Our target was the probable molybdenum cofactor guanylyltransferase from the Terrabacteria group.

Target sequence: MTNLRIYESRDPEHLTGIVLAGGASRRIGRDKAFLELGGQPLIAHVIERMARVCAEVLVVASDVRPYANLGVPVVEDRFRGVGVLGGLHAGLEAATHELILAVGCDMPFLNPDLLLAFARWAEGFDVAVLRYRDGEQVEPLHAAYRRTCLPAIEAVIRAGKRRVISFFPRVRVRYVTSAEVAPFDPDLRSFCNVNTPEEWEAVQAEWGRSGTGQQSEAVVE

Starting nanobody, numbered sequentially along the chain: QVQLQESGGGLVQPGSSLRLSCAASGFTFSGESMHWVRQAPGKGPEWVSIITGKGNYTNYATSVKGRFSISRDNPSKTLYLQMNSLRPEDSAVYYCARMVAYRYGYPGGIVIDYRGQGTQVTVSS

All the structures and shifts in binding that follow were predicted by computer, and none was measured.

The first mutant carried two changes in the binder's CDR3, Met99Arg and Val100Ile. Met99 had grazed the target's Ala51, and Val100 its Leu4. Following these changes, predicted binding was reduced, and the model could not place the binder reliably. A charge near nonpolar Ala51 may have been costly, but neither change was tested alone.

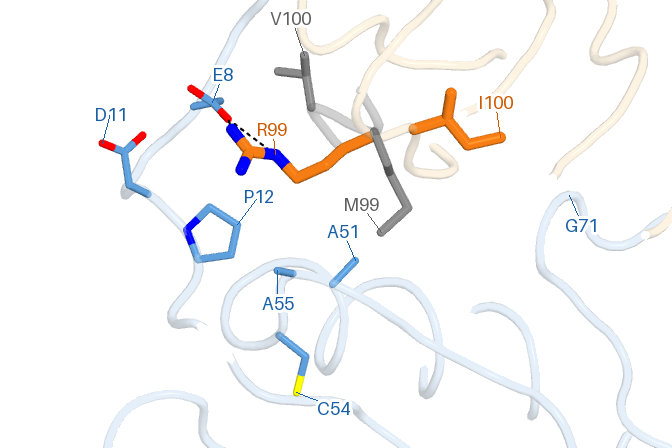
Met99Arg and Val100Ile are shown near target Pro12, Ala51 and Ala55, with old side chains gray, new ones orange and target residues blue. Throughout, dashed lines are the polar contacts of just the one model drawn; the description keeps to bonds found in a majority of the models.

Next came Ile112Gly, at a CDR3 position with no consistent target contact. The prediction placed it below the current lead, still the starting design, and gave no dependable pose. The contacts did not explain the loss.

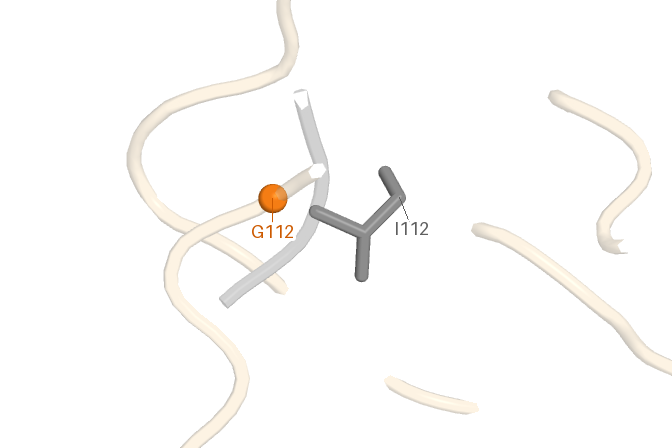
Ile112Gly is laid onto the earlier design's pose, with no target residue close enough to draw.

Gly109Ser replaced a CDR3 glycine that brushed target Leu70. In the model, it rendered the binder less sticky toward the target, so glycine stayed. The pose was uncertain; perhaps the loop needed a backbone shape that glycine adopts more easily.

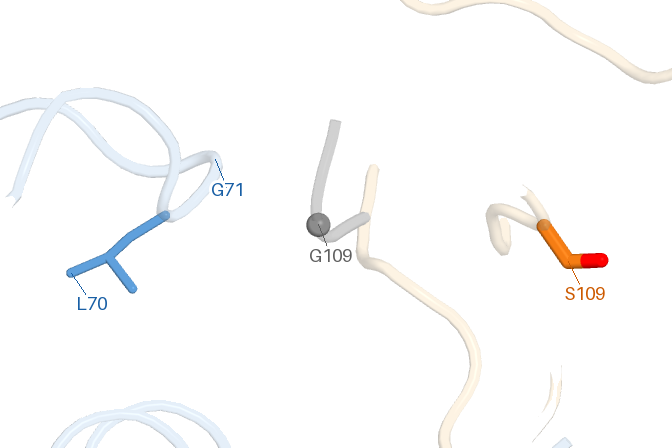
Gly109Ser is laid onto the earlier design's pose beside target Leu70 and Gly71.

Over in CDR2, Tyr57Val replaced a ring that rested on target Val75 and Ala94. By the model's reckoning, this mutant was a far stronger binder, and it became the current lead. Val57 sat against target Pro73 and Val75. The binder's Asn56 gained a hydrogen bond to the backbone of target Ala94, while its Tyr104 left target Leu70. A compact, branched side chain probably fitted this nonpolar patch better, letting the neighboring loop settle.

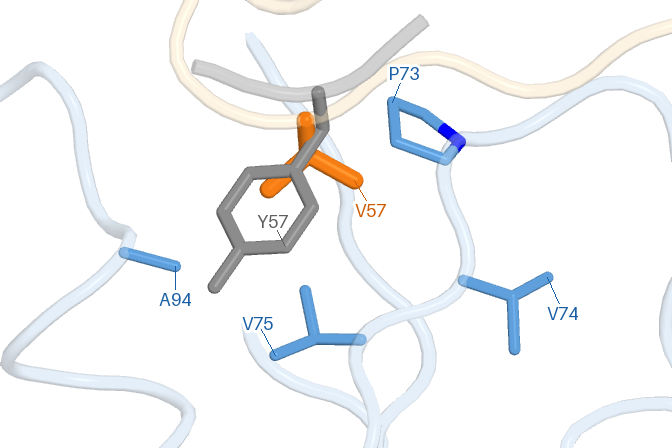
Tyr57Val is shown with target Pro73, Val74, Val75 and Ala94.

In the same loop came Lys54Asn. The lysine had hydrogen-bonded to the backbones of target Glu93 and Ala95, leaned on Ala95 and Thr96, and bonded to Thr96 through its own backbone. It also lay near the target's like-charged Arg147. After the change, predicted binding was essentially unaltered, and lysine was kept. Asn54 bonded to the backbones of target Ala94 and Ala95 and retained the Thr96 contacts, but binder Asn56 lost its bond to target Ala94, and binder Gln39 its contact with target Met1. Relief of charge repulsion may have offset those losses.

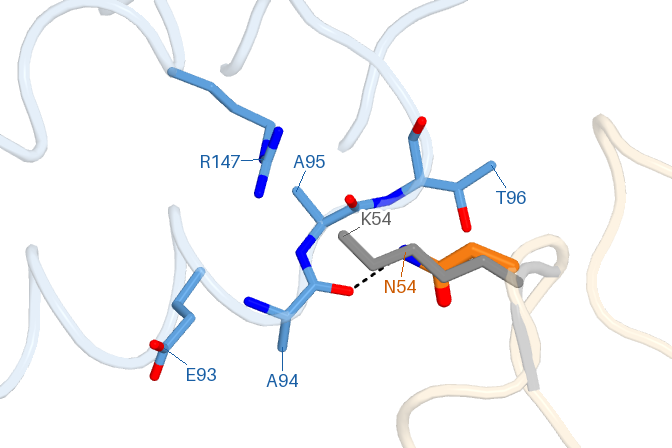
Lys54Asn is shown with target Glu93, Ala94, Ala95, Thr96 and Arg147.

Val57Phe put a ring where the binder's valine met target Pro73 and Val75. The computation placed it far below the current lead, with no trustworthy pose. Together with the tyrosine result, this suggested that an aromatic ring was too bulky here.

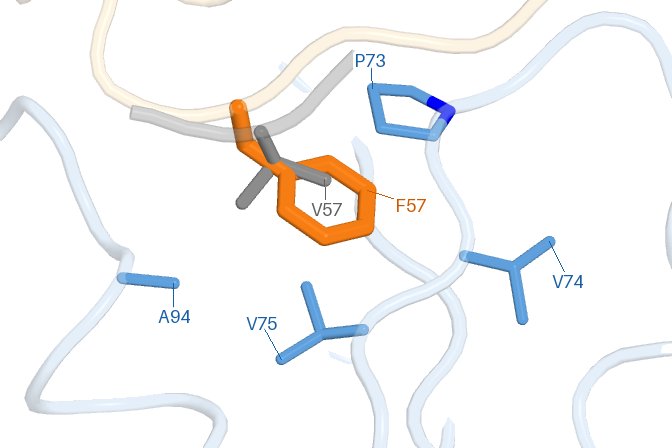
Val57Phe is shown with target Pro73, Val74, Val75 and Ala94.

Val57Leu offered those same target residues a longer aliphatic side chain. It made the modelled binder less sticky, and valine stayed. Leu57 held target Pro73 but not Val75. Binder Ile50 also came away from target Val72, and binder Gly53 lost its backbone hydrogen bond to target Glu56. Apparently being hydrophobic was not enough, and the patch preferred valine's shorter shape.

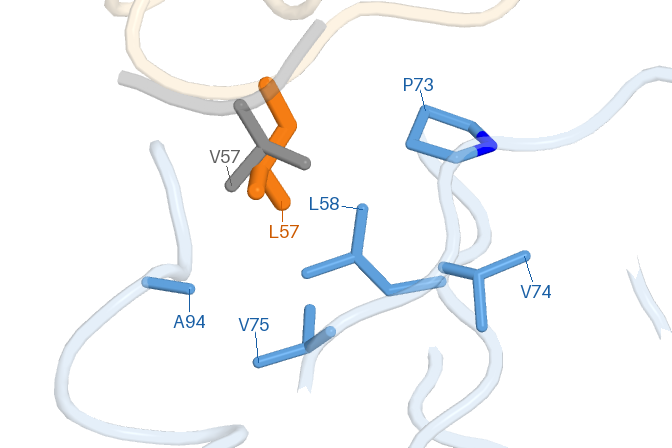
Val57Leu is shown with target Leu58, Pro73, Val75 and Ala94.

Back in CDR3, Ile112Phe replaced an isoleucine that, in the current lead, lay against target Leu4. As the model judged it, this mutant was about as good a binder, and it was not carried forward. Phe112 only skimmed Leu4, and binder Gln39 lost contact with target Met1. These contacts near the target's amino terminus probably contributed little.

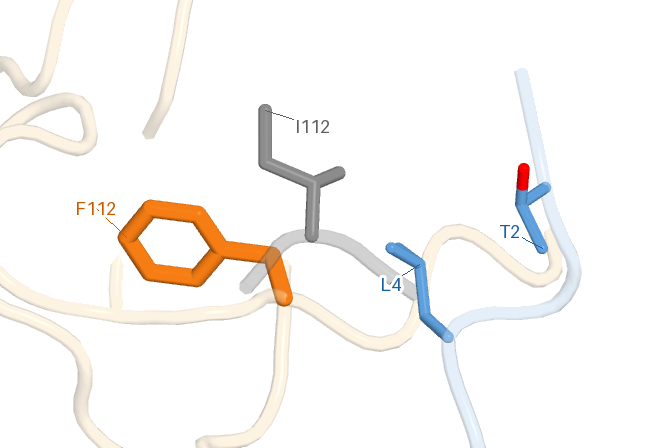
Ile112Phe is shown with target Thr2 and Leu4.

Lys54Asp reversed the charge of the binder lysine that bonded to target Glu93, Ala95 and Thr96, close to Arg147. With this change, predicted binding was greatly reduced, and no reliable pose emerged. You might have expected the target's arginine to welcome an acid. But unlike lysine and asparagine, aspartate has no side-chain hydrogen bond donor for backbone carbonyls, and target Glu93 may also have repelled it.

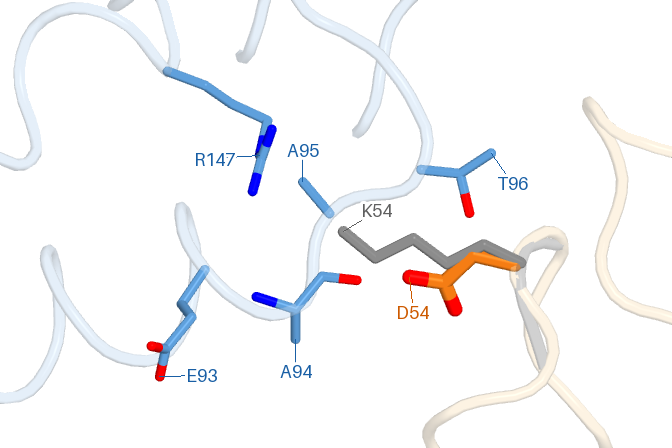
Lys54Asp is laid onto the earlier design's pose near target Glu93, Ala95, Thr96 and Arg147.

Another mutant combined Ser33Phe in CDR1 with Arg103Val in CDR3. The serine had lightly touched target Ala55, Glu56 and Pro73, while the arginine had no regular partner on the target. The prediction put the pair far below the current lead and could not settle on a pose. Phenylalanine may have crowded the interface, though the two effects could not be separated.

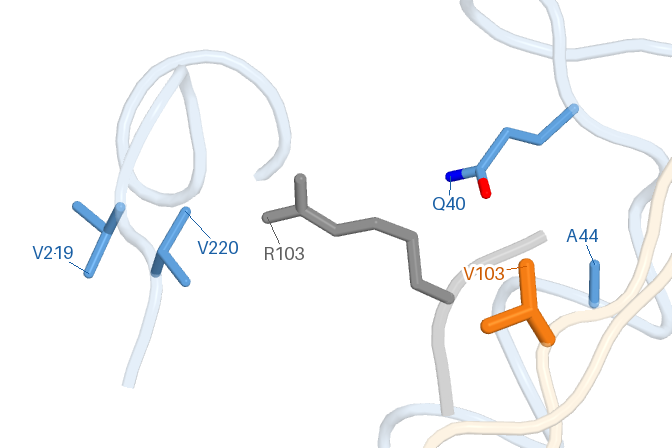
Arg103Val is laid onto the earlier design's pose with target Gln40, Ala44, Val219 and Val220.

Glu32Tyr replaced a CDR1 glutamate that just reached target Ala55. It rendered the binder stickier in the model, and this mutant became the current lead. Tyr32 lay against target Pro12 and Ala55, whose nonpolar surfaces presumably suited a ring better than a carboxylate.

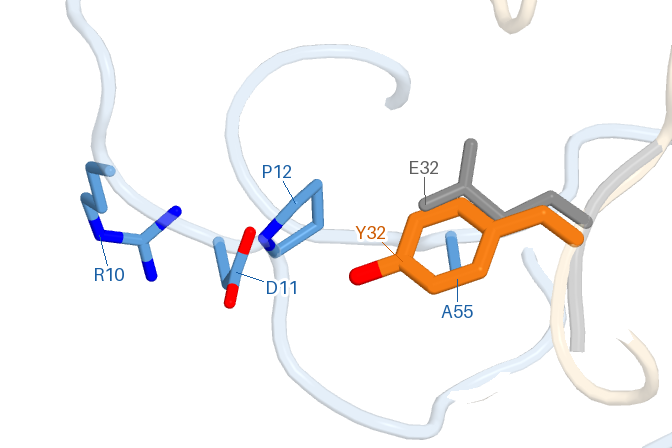
Glu32Tyr is shown with target Arg10, Asp11, Pro12 and Ala55.

Ile112Gly then came up again, now in a binder carrying Val57 and Tyr32, where the isoleucine grazed target Ile6. By the model's estimate, this mutant was a stronger binder, and it took over as the current lead. Gly112 made only glancing contact with target Arg5, which did not explain the gain. The same change had hurt the starting design, so its effect seemed to depend on the rest of the binder.

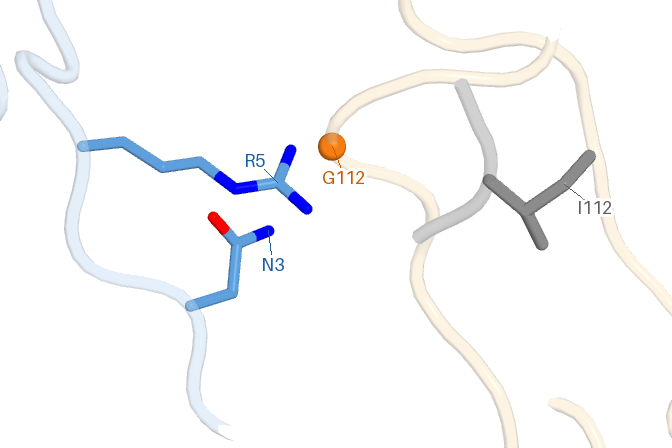
Ile112Gly is shown near target Asn3 and Arg5, with the old binder laid onto the new pose.

Ser30Gly and Ile50Thr arrived together. In CDR1 the serine had brushed target Thr96, and in CDR2 the isoleucine had rested on target Val72 and Pro73. Following these changes, computed binding was enhanced, and both were carried forward. Each new residue kept its predecessor's contacts, but the pose shifted. Binder Ser33 now met target Glu56 and formed a backbone-to-backbone hydrogen bond with Ala55. Binder His35 bonded to the backbone of target Gly71, while binder Tyr104 left target Gln40. Smaller residues may have let CDR1 draw closer, although neither change could take the credit alone.

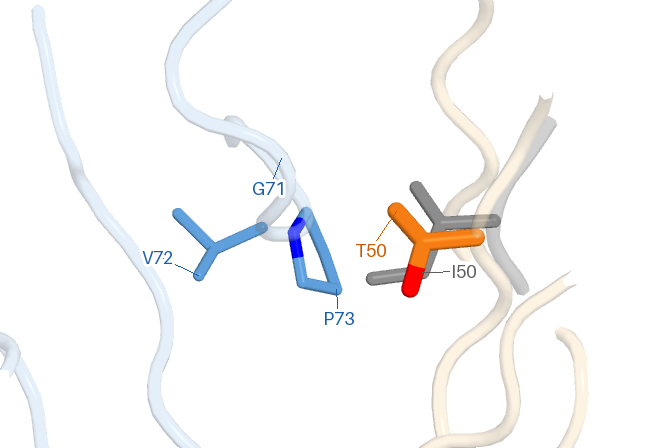
Ile50Thr is shown with target Gly71, Val72 and Pro73.

Thr50Leu then replaced that threonine against target Val72 and Pro73. The model ranked it far below the current lead. Leu50 touched both residues and Gly71 too, and the pose moved. Binder Asn59 gained a hydrogen bond to the backbone of target Val74, and binder Tyr104 gained contacts with target Gln40 and Glu48. However, binder Ser33 lost its hold on target Ala55 and Glu56. Leucine probably levered CDR1 away, at a cost the new contacts could not repay.

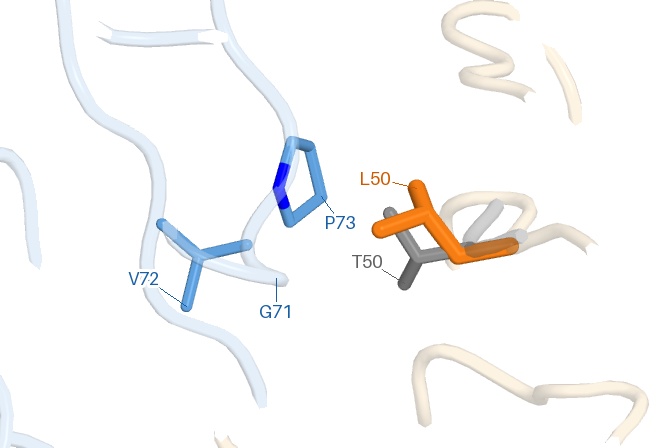
Thr50Leu is shown with target Gly71, Val72 and Pro73.

Gly31Arg added a long side chain to a CDR1 residue whose backbone hydrogen-bonded to target His97. It left the modelled binder about as sticky as before, so glycine stayed. Arg31 kept that bond and also leaned on target His14 and His97. The backbone bond, which either residue could supply, was probably what mattered.

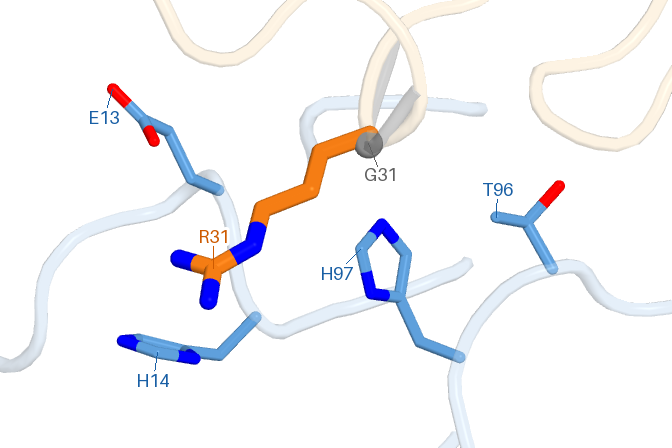
Gly31Arg is shown with target Glu13, His14, Thr96 and His97.

The best design overall therefore carried Ser30Gly, Glu32Tyr, Ile50Thr, Tyr57Val and Ile112Gly. It was predicted to bind far better than the start, with a confidently modelled interface.

Its sequence was: QVQLQESGGGLVQPGSSLRLSCAASGFTFGGYSMHWVRQAPGKGPEWVSTITGKGNVTNYATSVKGRFSISRDNPSKTLYLQMNSLRPEDSAVYYCARMVAYRYGYPGGIVGDYRGQGTQVTVSS

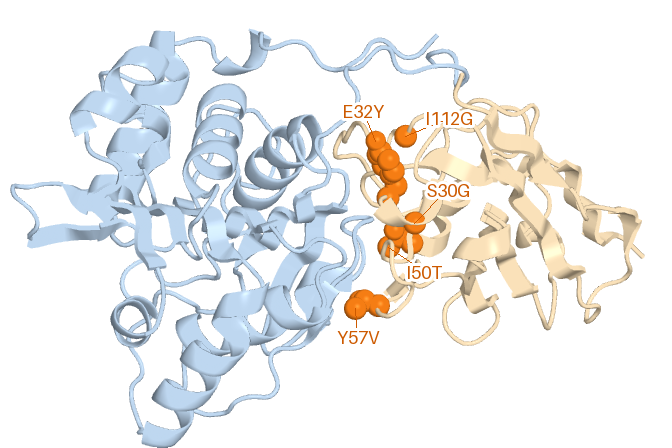
The whole final complex is shown with the target pale blue, the binder pale orange and the side chains that differ from the start as orange spheres.

So what did this target want? The predictions favored a close fit by the binder's CDR2, with compact Thr50, Thr52 and Val57 around target Pro73. At binder position 54 they favored a hydrogen bond donor, lysine or asparagine, facing the target backbone around Ala95. In CDR1 they preferred tyrosine at 32 against target Ala55, with Gly31, Ser33 and His35 supplying hydrogen bonds. In CDR3, Tyr102 and Tyr104 covered the target's helix around Ala44 and reached Leu70, though neither was varied, and glycine at 112 helped only in the later background.

The predictions argued against aromatic rings or leucine at binder position 57, leucine at 50, aspartate at 54 and serine at 109. They also disfavored Met99Arg with Val100Ile, and Ser33Phe with Arg103Val, each tested only as a pair. Above all, they favored side chains near target Pro73 that were small enough to leave the surrounding hydrogen bonds intact.